# Changing an antibody Fv against acyl carrier protein

The binder covered a mostly helical face of acyl carrier protein from Lactobacillales, where acidic side chains surround a small hydrophobic patch. All structures and binding outcomes described here were computed, and none was measured.

Target sequence: MVFEKVKEIIVDQLGIEESEVALATDFENDLKADSLDVFQIISEIEDELDITIDTDQNLKTVEDLVKYIESLEA

Starting antibody Fv: VH: EVQLVESGGGLVQPGGSLRLSCAASGFTISSGSVHWVRQAPGKGLEWVAVVSLYRGATNYADSVKGRFTISADTSKNTAYLQMNSLRAEDTAVYYCSRLDVERYQLYGYWGQGTLVTVSS VL: DIQMTQSPSSLSASVGDRVTITCRASQDIRKRLAWYQQKPGKAPKLLIYSATTLQSGVPSRFSGSRSGTDFTLTISSLQPEDFATYYCQQLWRFSSTTTFGQGTKVEIK

Structure prediction before any mutation:
Amino acid sequence: MVFEKVKEIIVDQLGIEESEVALATDFENDLKADSLDVFQIISEIEDELDITIDTDQNLKTVEDLVKYIESLEA
Amino acid sequence: EVQLVESGGGLVQPGGSLRLSCAASGFTISSGSVHWVRQAPGKGLEWVAVVSLYRGATNYADSVKGRFTISADTSKNTAYLQMNSLRAEDTAVYYCSRLDVERYQLYGYWGQGTLVTVSS
Amino acid sequence: DIQMTQSPSSLSASVGDRVTITCRASQDIRKRLAWYQQKPGKAPKLLIYSATTLQSGVPSRFSGSRSGTDFTLTISSLQPEDFATYYCQQLWRFSSTTTFGQGTKVEIK
Repeated sequence: MVFEKVKEIIVDQLGIEESEVALATDFENDLKADSLDVFQIISEIEDELDITIDTDQNLKTVEDLVKYIESLEA
Repeated sequence: EVQLVESGGGLVQPGGSLRLSCAASGFTISSGSVHWVRQAPGKGLEWVAVVSLYRGATNYADSVKGRFTISADTSKNTAYLQMNSLRAEDTAVYYCSRLDVERYQLYGYWGQGTLVTVSS
Repeated sequence: DIQMTQSPSSLSASVGDRVTITCRASQDIRKRLAWYQQKPGKAPKLLIYSATTLQSGVPSRFSGSRSGTDFTLTISSLQPEDFATYYCQQLWRFSSTTTFGQGTKVEIK
């Protein structure tokens, strides 16, 4: 559920295929997402999920982001 | 420390060509996108083109598509706008622009602009 | 193709007035909108990004809001230095088309 929402936002922001996004997917190396892309993805997640994401997190993969968000919803 | 400096503007006849340069410093041009935005005298801002070497993408406004080509040279950290088949309506100040993120704050960077006048 | 409809095209106001400028996007762009201030002979200056977030160093009298595809820039108490033209810009995708509204010229009486 969190993964599916995160994937939807990533796909929309980057204009890529859903098949390109998996839990192991790396933002920089796999998705070629620059810091501005990541900034906007995080902002959209905060808005969609009504949460605040700590910007000090070192989030390299989609799984890192999903696990972090799940820790906030508990 | 991010700077963008446009050059290459001038007076040109209709049907002529010019090449604009946007020299970047304080960031690597291949790390994101650079945009060209123009403003005709007394008019509003009009987006013209974008190049993203990181994404491998270019795009153009319909008004310039087929006549203008945006490119970049990473060895010179410079973006270019090749303008062909110029028309009077292309008369404008041309800005290059970039959005960037530093410490989770967004910054908008613009050059000072270079004037292109297309006139007989 | 995302069109930004900005209104009014111009307005005249007194120092201390509350000024409201609006932009409407032709489609959902979420919060992907910026506001700029431009003074004569100068490049535009970013005021607000992500629809509501003030750029560092921008006075708190400036604010942004969003309702669906309608976006508002508000100056709560107009100052003499706020004489300028204001633009919205849609930022749906940074490596693609990012169109501007037509602009609003604010004149101080």

HC and LC mark the binder's heavy and light chains, each numbered sequentially rather than by an antibody scheme. Residues without a chain label belong to the target. Each mutant was made from and compared with the running best, initially the starting design.

Mutant 1. HC Y54F with HC L99W left predicted affinity about the same. HC Phe54 kept the tyrosine's contacts with Lys32, Ala33 and Asp34 and added Glu28, while HC Trp99 packed against Leu36, which the leucine had only grazed. Elsewhere, HC and LC contacts held except for the salt bridge from LC Arg93 to Asp12. Neither change was kept.

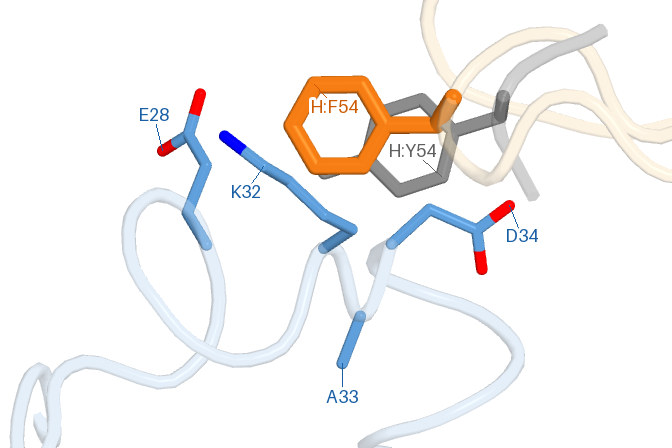
HC Y54F near Glu28, Lys32, Ala33 and Asp34, with the old side chain gray, the new one orange and target residues blue. Only one of the repeated predictions is pictured each time, with dashes for its possible hydrogen bonds; the text goes by what most predictions agree on, which may be fewer bonds.

Mutant 2. HC L106K was predicted to impair binding severely and was discarded. The CDR-H3 leucine had rested against Leu36 and Phe39, and with lysine the binder could not be placed reliably. Burying a charge against this hydrophobic patch was probably costly, even on an acidic target.

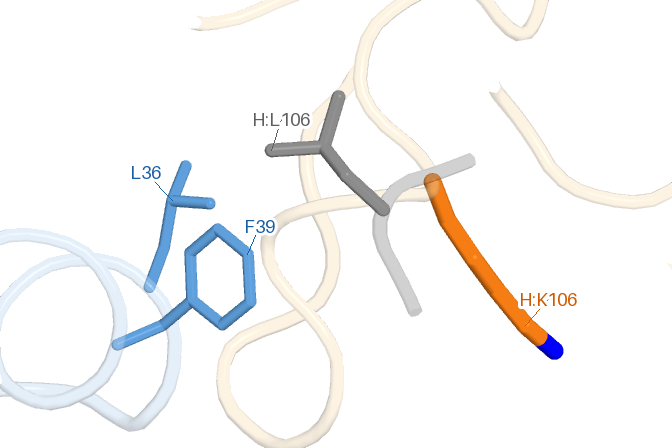
HC L106K, overlaid on the earlier pose, with Leu36 and Phe39.

Mutant 3. LC R30K was computed to be neutral and was not adopted. The CDR-L1 arginine had formed salt bridges with Glu44 and Glu48, whereas lysine only brushed Glu44. Among other shifts, HC Tyr104 traded its hydrogen bond to the Thr55 backbone for one to Glu46 and gained packing against Phe39, which may have compensated.

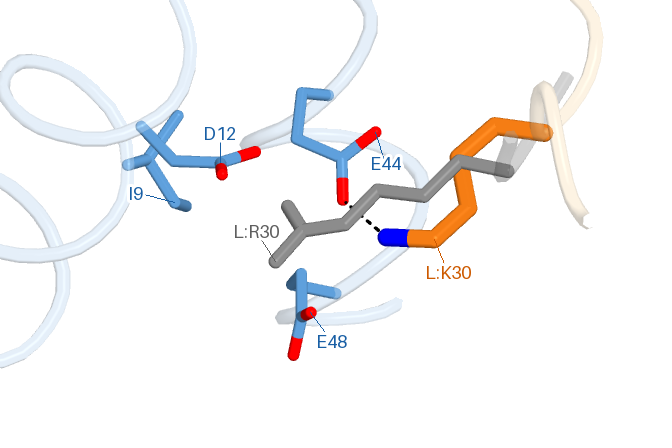
LC R30K beside Asp12, Glu44 and Glu48.

Mutant 4. With LC R30Y and LC K31N, predicted affinity fell sharply, and both were dropped. The original residues had met Glu44, Glu48 and Asp47; the mutant gave no trustworthy binding geometry. Removing two positive charges beside this acidic stretch is a plausible cause, though neither change was tested alone.

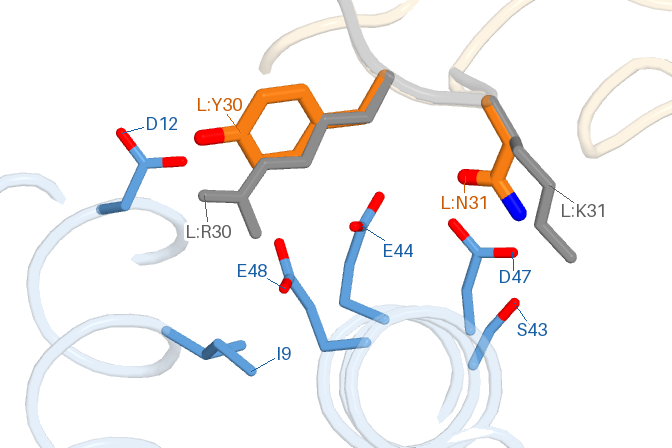
LC R30Y and LC K31N, overlaid on the earlier pose, near Glu44, Asp47 and Glu48.

Mutant 5. LC R93N made little difference to the modelled interaction and was set aside. The CDR-L3 arginine had held Asp12 through a salt bridge and a hydrogen bond to its backbone, while asparagine found no stable partner. Those bonds may have been dispensable, or offset by new packing of HC Val101 against Ser35 and LC Lys31 against Ser43.

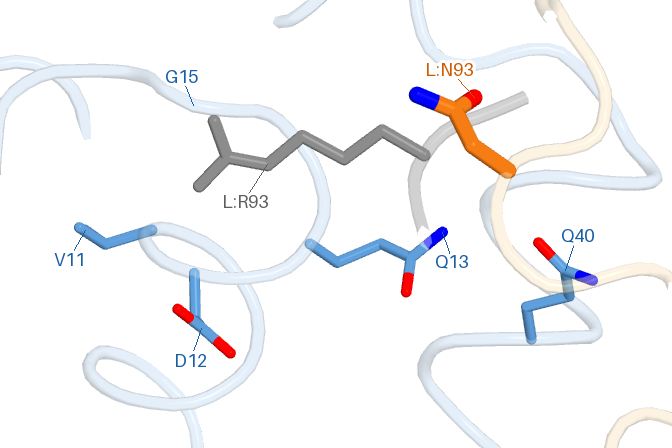
LC R93N with Asp12, Gln13 and Gln40.

Mutant 6. LC Y49V was expected to reduce affinity, so the tyrosine stayed. This framework residue had packed against Phe39, whereas valine made no consistent contact. The shorter side chain presumably could not reach the target's ring, a reminder that framework positions can contribute to an interface.

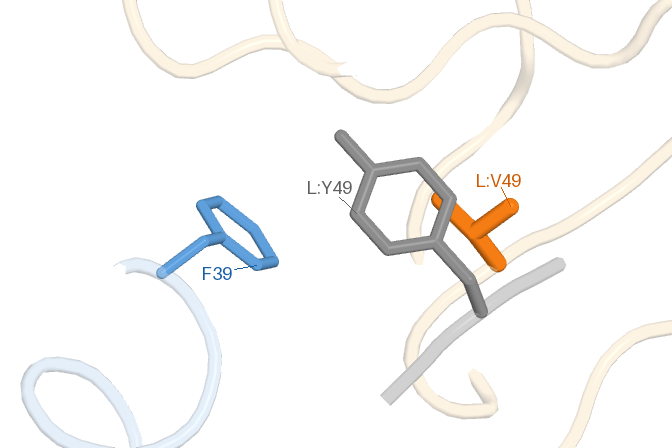
LC Y49V next to Phe39.

Mutant 7. Predicted affinity held steady with HC Y54R and HC R55K, which were not retained. In CDR-H2, HC Arg54 preserved the tyrosine's packing and added a salt bridge to Glu28. HC Lys55 lost the arginine's hydrogen bond to the Leu14 backbone but touched Lys32 and paired with Asp37. Bonds to Thr55 and Asp12 disappeared elsewhere, perhaps cancelling the gains.

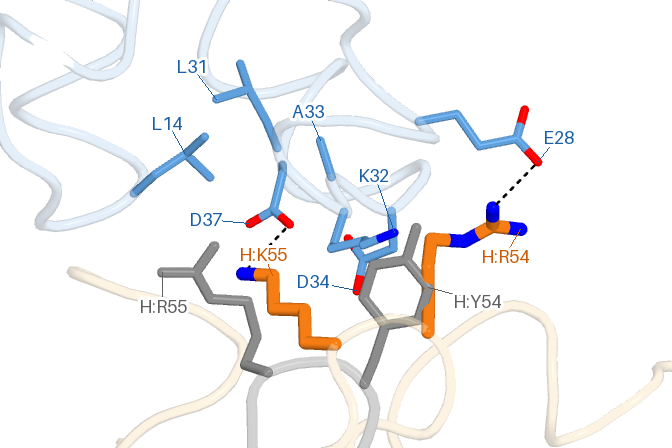
HC Y54R and HC R55K among Leu14, Glu28, Lys32 and Asp37.

Mutant 8. LC W92R left the modelled interaction essentially unchanged and was not carried forward. In CDR-L3, the tryptophan's packing against Asp12 gave way to a salt bridge, and the binder's backbone hydrogen-bonded to Gln13. Charged groups must shed water to pair, which may have consumed the benefit.

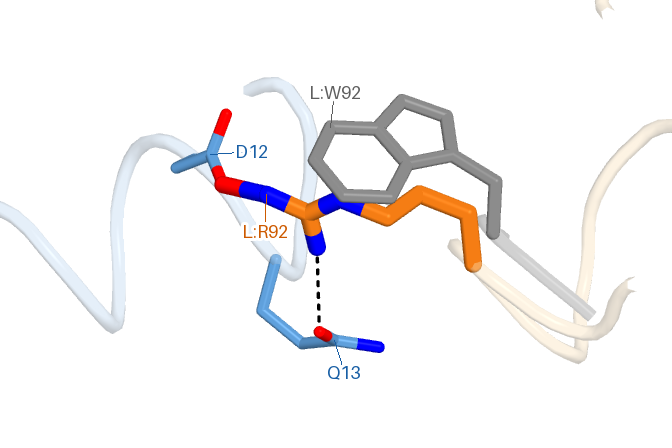
LC W92R beside Asp12 and Gln13.

Mutant 9. LC R93S was predicted neither to improve nor to impair binding, and the running best stood. Serine gave up both of the arginine's bonds to Asp12 and only grazed Gln40. As with asparagine, this suggested that the position did not need a positive charge.

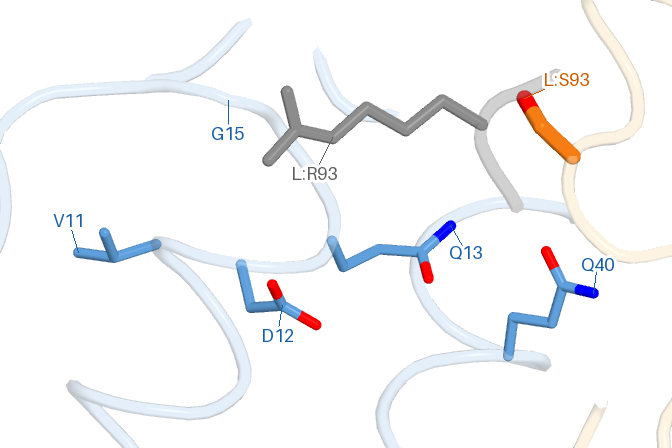
LC R93S near Asp12, Gln13 and Gln40.

Mutant 10. HC S31K had no appreciable effect on predicted affinity and was not kept. Serine and lysine alike made only glancing contact with Asp34 from CDR-H1. The added charge formed no salt bridge, probably because it lay at the edge of the interface.

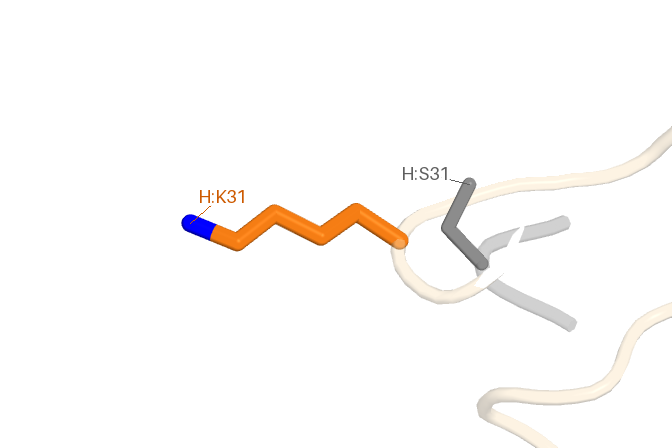
HC S31K, with no target residue near enough to draw.

Mutant 11. Together, HC S31G and LC R93T were computed to be neutral, and neither was adopted. HC Gly31 skimmed Asp34 as serine had. LC Thr93 lost the arginine's bonds to Asp12, while LC Lys31 gained a hydrogen bond and packing with Ser43. Once again, LC Arg93 appeared replaceable.

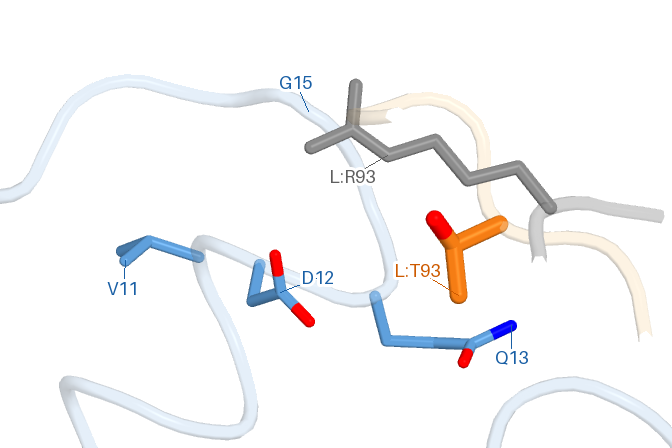
LC R93T with Val11, Asp12, Gln13 and Gly15.

Mutant 12. Expected affinity stayed level with HC Y54H, so the tyrosine remained. Its broad packing across Lys32, Ala33 and Asp34 narrowed to Asp34 alone, to which histidine also hydrogen-bonded. The position seemed to accommodate several kinds of sizeable side chain.

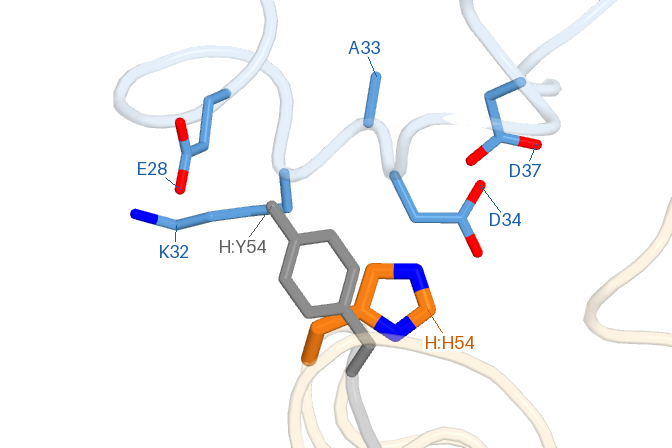
HC Y54H near Lys32, Ala33 and Asp34.

Mutant 13. HC L99P was computed to be strongly unfavorable and was rejected. The CDR-H3 leucine had hardly touched Leu36, yet the mutant yielded no dependable model of the complex, so lost contact explains little. Since tryptophan had been tolerated here in mutant 1, proline's constrained backbone may have distorted the loop.

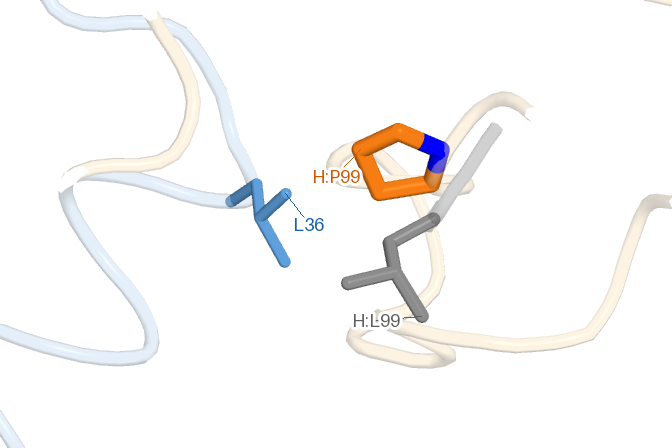
HC L99P, overlaid on the earlier pose, with Leu36.

Mutant 14. LC L91V scarcely moved predicted affinity and was set aside. Both leucine and valine made marginal contact with Gln40 from CDR-L3, so shortening the side chain apparently sacrificed little.

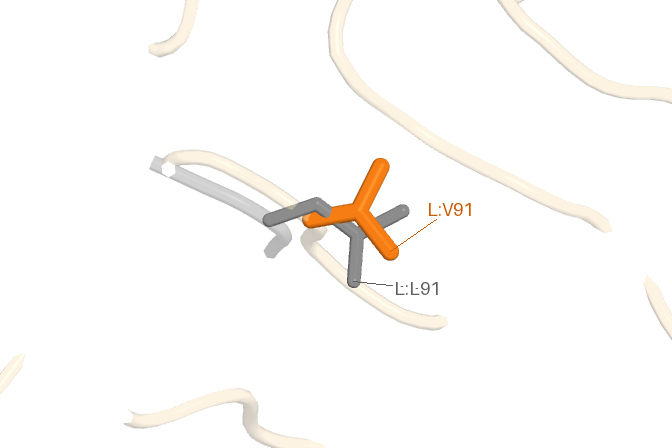
LC L91V, with no target residue close enough to show.

Mutant 15. With LC F94T, the modelled interaction got stronger, and this mutant became the running best. The CDR-L3 phenylalanine had packed against Leu36 and Gln40; threonine retained only Leu36. LC Arg93 gained contact with Gly15 and lost its Asp12 salt bridge. These contacts do not readily explain the gain, although a small polar residue may fit better beside Asp37 and Gln40.

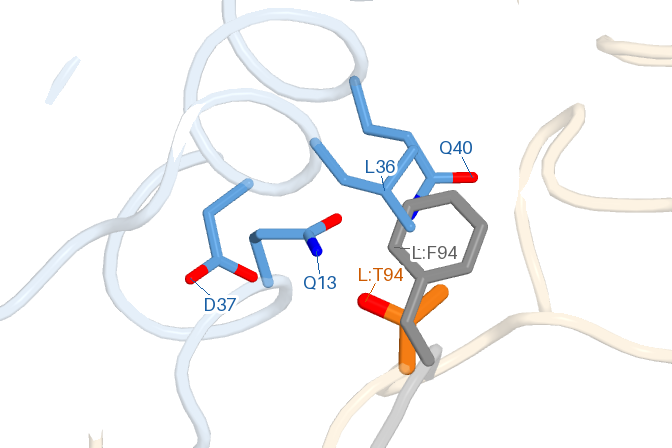
LC F94T among Gln13, Leu36, Asp37 and Gln40.

Mutant 16. HC Y104R with LC W92Y was expected to enhance affinity, and both joined LC F94T in the running best. In CDR-H3, HC Arg104 kept the tyrosine's packing against Thr55, adding a salt bridge to Glu46 and a hydrogen bond to the Ile53 backbone. LC Tyr92 hydrogen-bonded to Asp12, where tryptophan had only packed. Elsewhere, LC Arg32 gained a salt bridge to Asp12, and LC Arg30 lost one to Glu48. Both changes plausibly suited their acidic neighbors, but their contributions could not be separated.

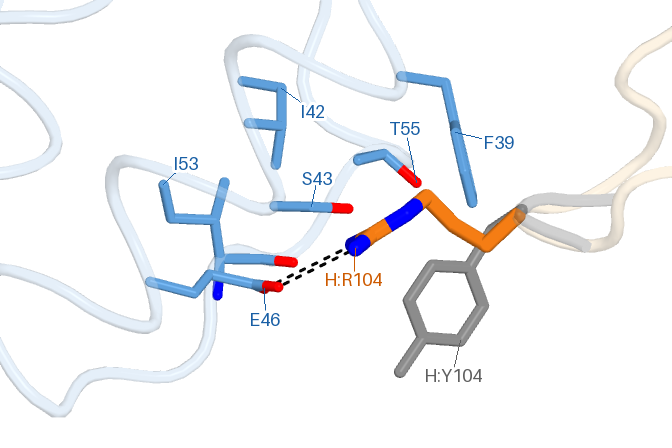
HC Y104R with Glu46, Ile53 and Thr55.

Mutant 17. LC L91F with LC T94V made the modelled interaction much weaker, and both were discarded. LC Phe91 kept the leucine's backbone hydrogen bond to Gln40 and added packing there, while LC Val94 touched Leu36 as threonine had. HC Arg55 lost contact with Lys32, which hardly accounts for so large a fall. Crowding by the new ring or loss of the threonine hydroxyl could have been responsible.

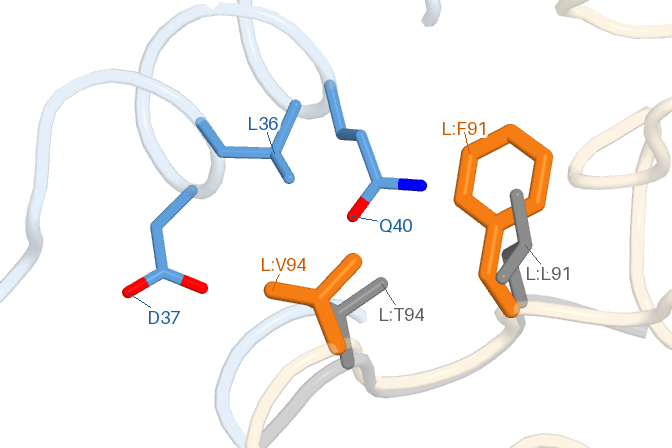
LC L91F and LC T94V near Leu36, Asp37 and Gln40.

The best design overall was mutant 16, carrying HC Y104R, LC W92Y and LC F94T. Its predicted affinity was far above that of the starting design, with moderate confidence in the modelled interface.

Final sequence: VH: EVQLVESGGGLVQPGGSLRLSCAASGFTISSGSVHWVRQAPGKGLEWVAVVSLYRGATNYADSVKGRFTISADTSKNTAYLQMNSLRAEDTAVYYCSRLDVERRQLYGYWGQGTLVTVSS VL: DIQMTQSPSSLSASVGDRVTITCRASQDIRKRLAWYQQKPGKAPKLLIYSATTLQSGVPSRFSGSRSGTDFTLTISSLQPEDFATYYCQQLYRTSSTTTFGQGTKVEIK

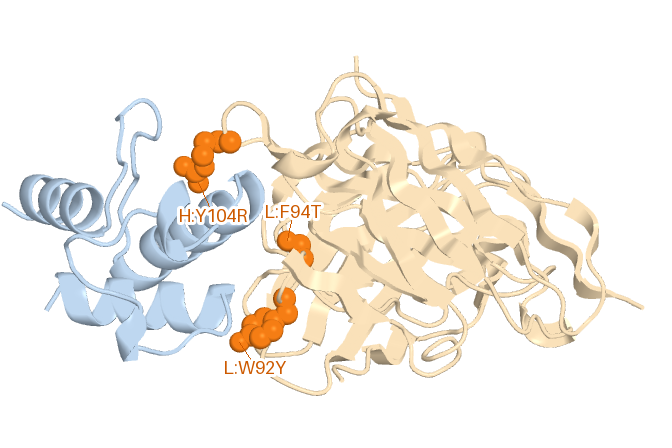
The final complex, with the target pale blue, the binder pale orange and side chains that differ from the start as orange spheres.

Against this target, the predictions favor hydrophobic cover for Leu36 and Phe39, supplied by HC Val101, HC Leu106 and the ring of LC Tyr49. Around that patch they favor positive charges and hydrogen-bond donors: LC Arg30, LC Lys31 and LC Arg32 facing Asp12, Glu44 and Asp47, and the jointly tested HC Arg104 and LC Tyr92 facing Glu46 and Asp12. At LC position 94, they prefer small, polar threonine to phenylalanine.

HC positions 31 and 54 and LC position 93 appear permissive, and an extra salt bridge does not by itself ensure higher predicted affinity. The predictions argue against lysine at HC position 106, proline at HC position 99, a short side chain at LC position 49, removing both charges at LC positions 30 and 31, and combining LC Phe91 with LC Val94.